# Side-chain chemistry at a minibinder–phosphoesterase interface

The site on this phosphoesterase posed a problem of mixed chemistry: nonpolar side chains on its strands and loops lay among acidic residues and exposed backbone groups. A binder covering such a surface displaces water from oily and polar groups alike. Variants of a 91-residue helical minibinder were compared at this site, each differing by one mutation from the parent, meaning the best design up to that step. Every structure and binding outcome described here was computed, and none was measured.

Target sequence: MQIGVIADTHSKMRPEALEALKGSDLILHAGDVGRDEVLEALEAIAPVVAIRGNIDKTGRAANLPDVQDLEFLGHAFYMLHDVKTLDIDPQGRYRVVIAGHSHKPRNEWVGDVLYFNPGGAGPRRFTLPITVGRLEVNEDGVSGEIIELPV

Starting binder sequence: MRSAKEVVDMGKYFFEKLYKEEGGKTEKFNEKFEAFFMIATVLVQRDAEQGKENQFDVLKALEELLKKYDMPELNKDLKRAEKRLEEILSQ

The predicted pose of the binder on its target:
Amino acid sequence: MQIGVIADTHSKMRPEALEALKGSDLILHAGDVGRDEVLEALEAIAPVVAIRGNIDKTGRAANLPDVQDLEFLGHAFYMLHDVKTLDIDPQGRYRVVIAGHSHKPRNEWVGDVLYFNPGGAGPRRFTLPITVGRLEVNEDGVSGEIIELPV
Amino acid sequence: MRSAKEVVDMGKYFFEKLYKEEGGKTEKFNEKFEAFFMIATVLVQRDAEQGKENQFDVLKALEELLKKYDMPELNKDLKRAEKRLEEILSQ
């Protein structure tokens, strides 16, 4: 099972991001979506589940939940926009914590939890790369990959 | 936009065809069905949060597919999806 992960598009839907996400069974958007056209473009390639980010005050994105609590093949996923607002201990409850906000890619195991940030896929911030993520999920585990876009 | 109902309705035809092509429940069939099932339950949650009606009917259709293809290992996931849907509708 292959999950595409994208965040911090800020109304900019890069064609390179869409190309990198092709072949996903599902796409997760970790917030700061921006305009509806971002969700529409992603929905053209796979089903989308998204959360609201800091900027998402109008349009479809304003009505998204602040967090998502999901489960895939026995692995619990917690998605929130800013990992600094995490107010629960995910150890023993979640396999994966997905966040955005920082625009900084993260693919790091801390104990039994994968902390995953796909990075920012929208406008460039400082010297940070423009990235999306991929999660491979099977009954045995989860693995992540950060994909830098050629932009 | 692909609704949970549309995904499940398309899945009925897709897995009937795949079952015949694979000659029954192969590892490939089971993996694809599990992925389809998990995605469909997540779309039920999304569509219910958006105020779309009849999402219990979609879960019932999924339960019928679990029985048809003898996938009892997904019964726990079905029960979690039903409970989550009840929580959403009670808000």

In the starting model, binder helix 2 laid Ala35, Met38, Ile39, Val42 and Leu43 against a target surface formed by Met1, Asp25, Pro47, Leu70, Phe72 and Leu73. The binder's N-terminus reached target Glu43, and Arg80 on binder helix 4 formed a salt bridge with target Glu71. All mutations were in the binder.

## Step 1. Leu43→Phe

In models of the complex, the Leu43→Phe variant bound less favorably than the parent and was set aside. Leu43, on helix 2, had rested against target Pro47, whereas the variant could not be placed reliably on the target. Aromatic rings often stack well on proline, but the larger, more rigid side chain may not have fitted here.

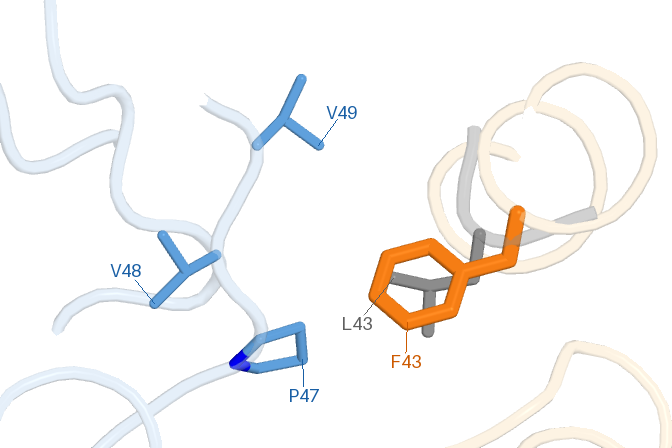
Leu43→Phe with target Pro47, Val48 and Val49; in the close-ups, the old side chain is gray, the new one orange and target residues blue. Only one of the repeated predictions is pictured each time, with dashes for its possible hydrogen bonds; the text follows the consensus of the predictions, so the two can differ.

## Step 2. Met1→Asp

When Met1→Asp was tried, predicted binding dropped, and the parent was kept. The binder's N-terminal methionine had lain against target Glu43; with aspartate, no dependable binding arrangement emerged. The loss of a long, flexible packing group was a plausible cause, perhaps compounded by bringing one carboxylate near another.

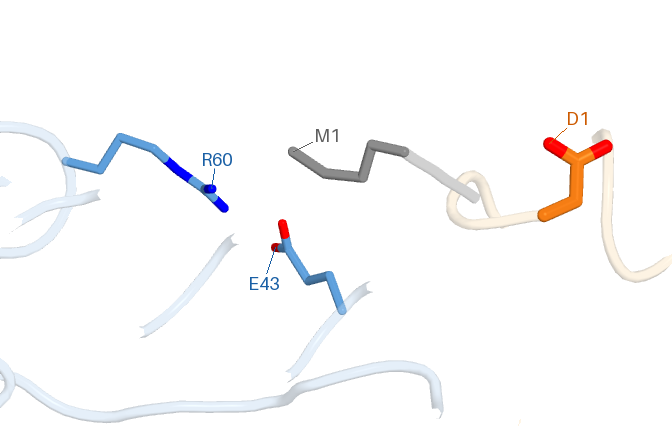
Met1→Asp, with the variant superimposed on the parent's pose, beside target Glu43 and Arg60.

## Step 3. Asp77→Glu

The computed effect of Asp77→Glu was to weaken binding, so aspartate stayed. On helix 4, Asp77 had sat close to the similarly charged target Glu71. Glutamate kept that charge and may have extended it nearer the target's acid, although the variant's placement was too uncertain to confirm this.

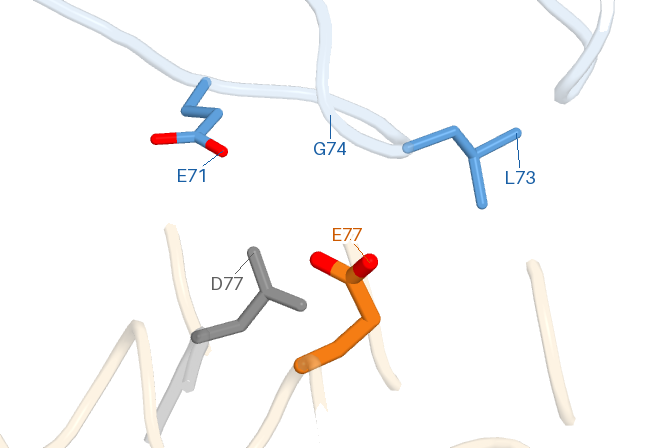
Asp77→Glu with target Glu71, Leu73 and Gly74.

## Step 4. Met1→Lys

For the Met1→Lys mutant, modelled binding was diminished, and the parent was unchanged. Lysine could in principle have paired with target Glu43, which methionine had contacted, but no well-defined complex was obtained. Since both charges had now fared poorly, the position appeared to depend more on methionine's packing than on electrostatics.

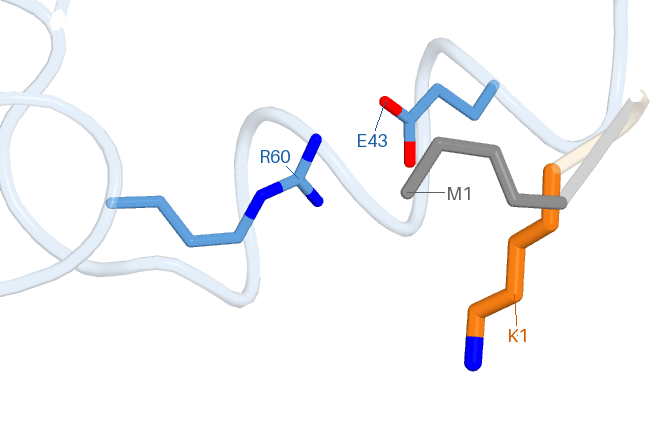
Met1→Lys, with the variant overlaid on the parent's pose, beside target Glu43 and Arg60.

## Step 5. Ala40→Leu

With Ala40→Leu, predicted binding deteriorated relative to the parent, and the mutation was dropped. Ala40 lay on helix 2 without a persistent target contact, and the variant's position on the target was unresolved, so contacts did not explain the result. Leucine may have crowded the binder's own fold.

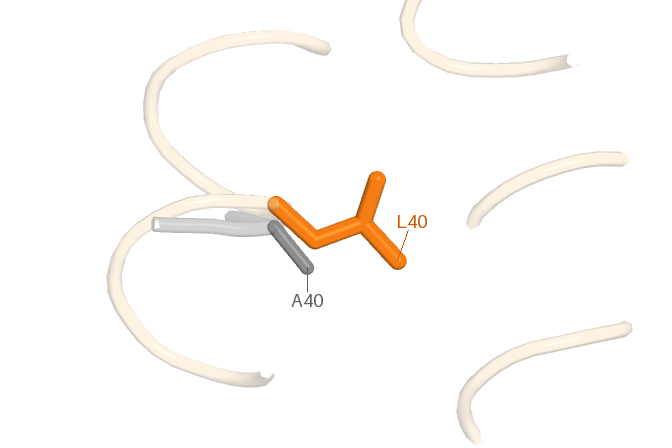
Ala40→Leu, with no target residue near enough to be drawn.

## Step 6. Gln45→Ile

The binder bearing Gln45→Ile was predicted to adhere less well than the parent, which remained the starting design. From helix 2, Gln45 had hydrogen-bonded to target Gln68; the variant had no trustworthy bound pose. Isoleucine's side chain cannot form that bond, and its β-branched shape is somewhat less suited to a helix. Either property could have contributed.

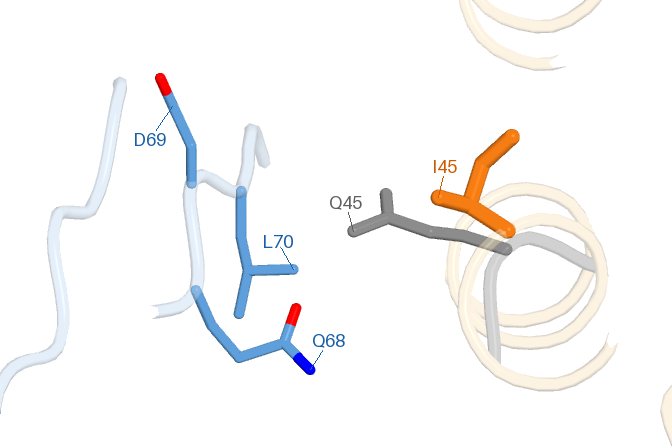
Gln45→Ile with target Gln68, Asp69 and Leu70.

## Step 7. Lys52→Asp

In the computed complex, the Lys52→Asp variant bound far more favorably than the parent and replaced it. Neither residue at this loop position made a lasting contact with the target, so direct contacts did not account for the large gain. Aspartate often suits turns and may have stabilized the loop following helix 2, or the charge reversal may have altered interactions within the binder.

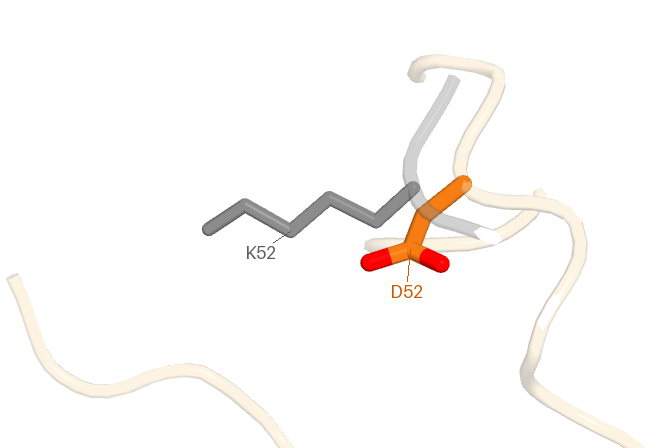
Lys52→Asp, with no target residue within drawing range.

## Step 8. Ala35→Lys

Ala35→Lys was tried next; modelled binding rose, and the mutation was carried forward with Asp52. Alanine, on helix 2, had contacted target Met1. Lysine kept that contact and also reached target Asp25, lying against it and forming a salt bridge. Its hydrocarbon stem and charged tip seemed well matched to a spot where a nonpolar residue adjoined an acid.

Other contacts shifted as well. Binder Met1 gained packing against target Val48, and binder Ile39 against target Pro47 and Phe72. Binder Arg2 lost its hydrogen bonds to the backbone of target Glu43 and Ala44 and its contact with target Ala46. The benefit therefore could not be assigned to the salt bridge alone.

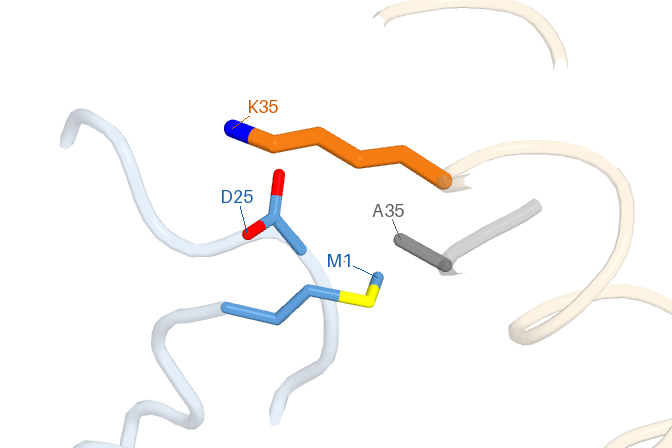
Ala35→Lys with target Met1 and Asp25.

## Step 9. Met1→Tyr

Met1→Tyr weakened predicted binding, and methionine was retained. In the parent, binder Met1 had hydrogen-bonded through its backbone to target Glu43 and nestled against target Glu43 and Val48. Tyrosine only grazed target Glu43 and Arg60, suggesting that a rigid ring could not settle where the flexible chain had.

Farther away, binder Ile39 lost its packing with target Pro47 and Phe72, and binder Gln45 exchanged contact with target Leu70 for a hydrogen bond to the backbone of target Asp69. Binder Glu49 gained a hydrogen bond to target Gln68, while binder Asp77 approached the like charge of target Glu71. The new polar bonds apparently did not repay the lost packing.

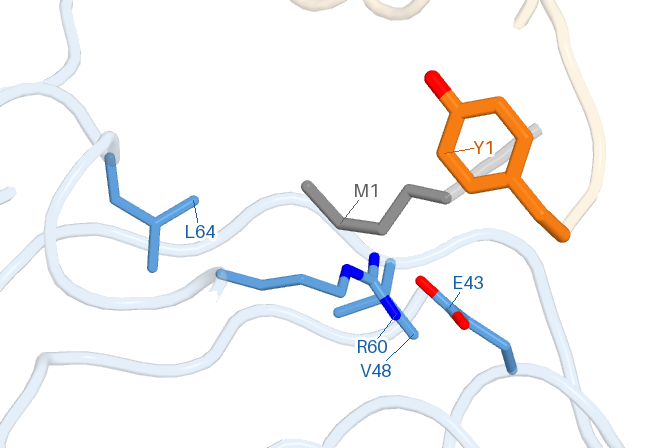
Met1→Tyr with target Glu43, Val48, Arg60 and Leu64.

## Step 10. Lys35→Phe

In the Lys35→Phe mutant, computed binding was greatly diminished, so Lys35 stayed. Lysine had lain along target Met1 and Asp25 and paired with the latter's charge, whereas the variant yielded no credible complex. Phenylalanine might have suited the methionine, but it probably placed nonpolar bulk beside a carboxylate that needed water or a polar partner.

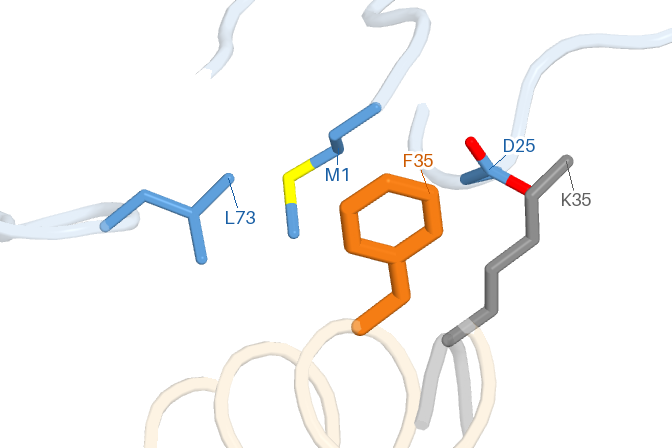
Lys35→Phe with target Met1, Asp25 and Leu73.

## Step 11. Val7→Tyr

With Val7→Tyr, predicted binding improved, and the variant became the parent. Valine, on helix 1, had made no consistent target contact, but tyrosine reached target Pro47. The longer aromatic side chain probably helped cover a nonpolar ring already contacted by binder Ile39 and Leu43, extending the interface to helix 1.

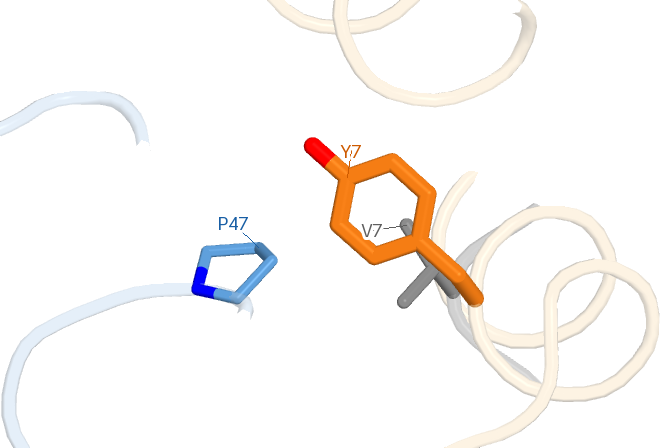
Val7→Tyr with target Pro47.

## Step 12. Ile39→Arg

The binder carrying Ile39→Arg was expected to hold the target far less well than the parent and was not kept. From helix 2, Ile39 had contacted target Met1, Asp25, Pro47 and Phe72. Arginine still touched Asp25 and Pro47, adding a salt bridge to Asp25 and a hydrogen bond to its backbone, but it lost target Met1 and Phe72.

The backbone hydrogen bond to target Glu43 also passed from binder Met1 to Arg2, and binder Glu49 came up against target Asp69, another acid. The likeliest reading was that new polar bonds could not replace nonpolar packing at the center of the interface, where a charge is costly to strip of water.

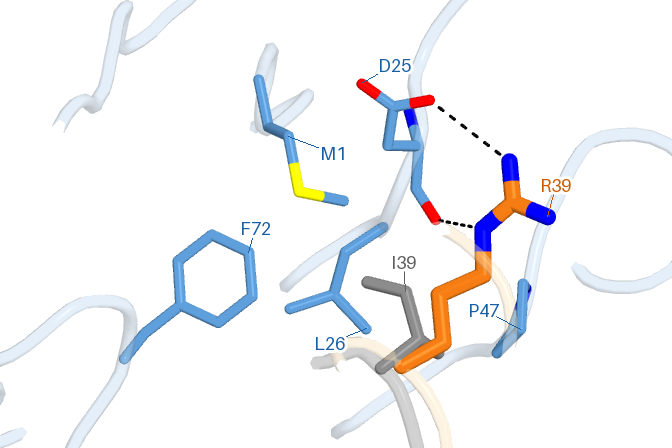
Ile39→Arg with target Met1, Asp25, Leu26, Pro47 and Phe72.

## Step 13. Lys76→Thr

In the modelled complex, the Lys76→Thr variant bound about as favorably as the parent, which was retained. Lys76, on helix 4, had formed a salt bridge with target Glu139, while threonine had no stable partner on the target. The bridge apparently contributed little, as is common for peripheral ion pairs that compete with water.

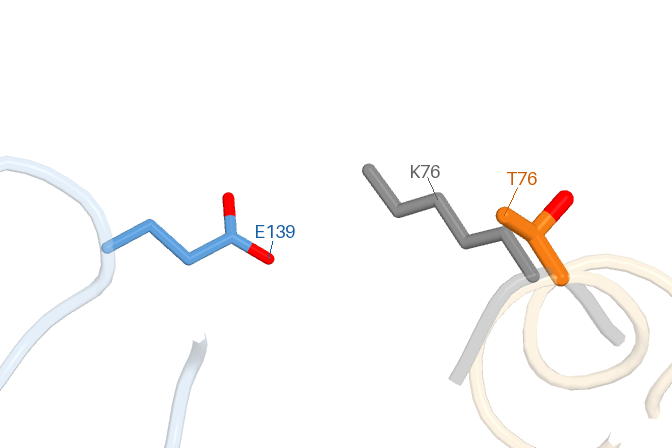
Lys76→Thr with target Glu139.

## Step 14. Glu49→Ser

When Glu49→Ser was tested, predicted binding rose, and serine was carried forward. Glu49, late in helix 2, had brushed target Gln68 and Asp69; serine kept only a faint contact with Gln68. Since no new bond appeared, the gain plausibly came from removing a negative charge near target Asp69.

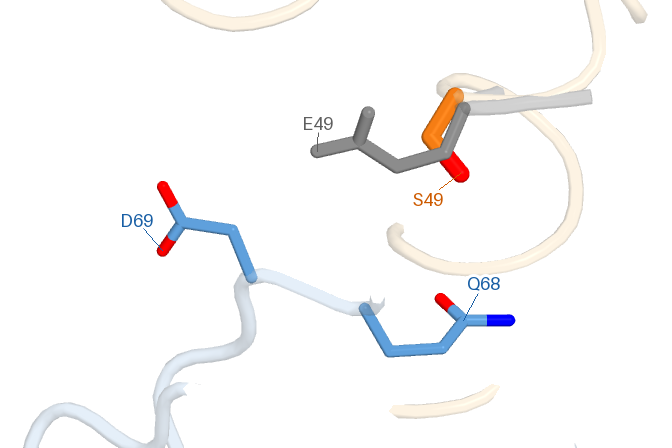
Glu49→Ser with target Gln68 and Asp69.

## Step 15. Ile39→Asn

The predicted effect of Ile39→Asn was weaker binding, and isoleucine remained. Asparagine hydrogen-bonded to the backbone of target Asp25 but gave up isoleucine's packing against target Met1, Asp25, Pro47 and Phe72. As with arginine, a polar bond seemed a poor exchange for nonpolar coverage, even without a charge to bury.

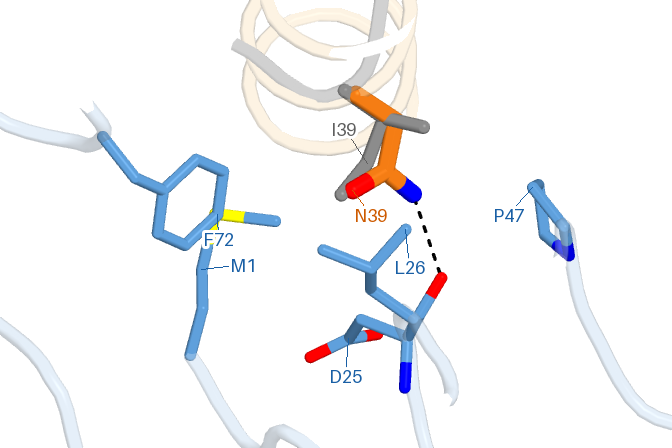
Ile39→Asn with target Met1, Asp25, Leu26, Pro47 and Phe72.

## The best design and the target's preferences

The highest-ranked design, from step 14, carried Val7→Tyr/Ala35→Lys/Glu49→Ser/Lys52→Asp. Its predicted binding was far better than that of the starting design, and its interface was modelled with confidence.

Final binder sequence: MRSAKEYVDMGKYFFEKLYKEEGGKTEKFNEKFEKFFMIATVLVQRDASQGDENQFDVLKALEELLKKYDMPELNKDLKRAEKRLEEILSQ

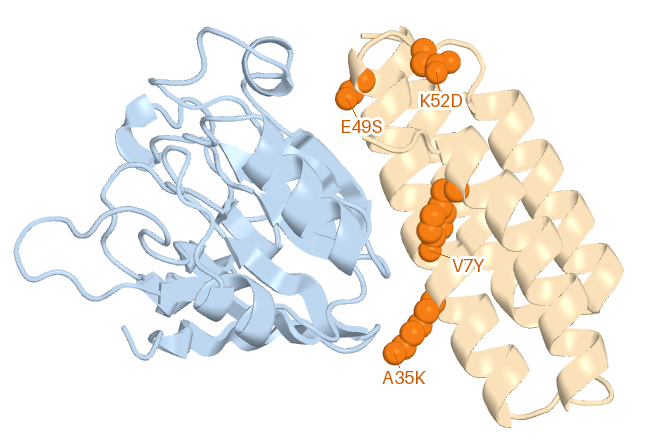
The whole final complex, with the target pale blue, the binder pale orange and side chains that differ from the start shown as orange spheres.

The predictions favored a nonpolar center on binder helix 2, where Met38, Ile39, Val42 and Leu43 together covered target Met1, Pro47, Phe72 and Leu73. In the binder, isoleucine was preferred to polar residues at position 39, and leucine to phenylalanine at 43. Around this center, the models favored a flexible methionine at position 1, a tyrosine at 7 reaching target Pro47, and a lysine at 35 pairing with target Asp25.

Polar contacts lined the target's strands. Binder Gln45 and Arg46 hydrogen-bonded to the backbone of target Glu71 and Val48, respectively, while binder Arg80 and Arg84 paired with target Glu71 and Asp69. Of these binder residues only Gln45 was varied, and it outperformed isoleucine. A small neutral residue was favored at binder position 49, and aspartate was strongly favored at 52 despite lying outside the interface.

The predictions disfavored glutamate near the target's acids at binder positions 49 and 77, charged or aromatic replacements at 1, phenylalanine at 35 and added bulk at 40. They supported a new salt bridge where it supplemented nonpolar packing, as at position 35, and argued against one that displaced such packing, as at 39.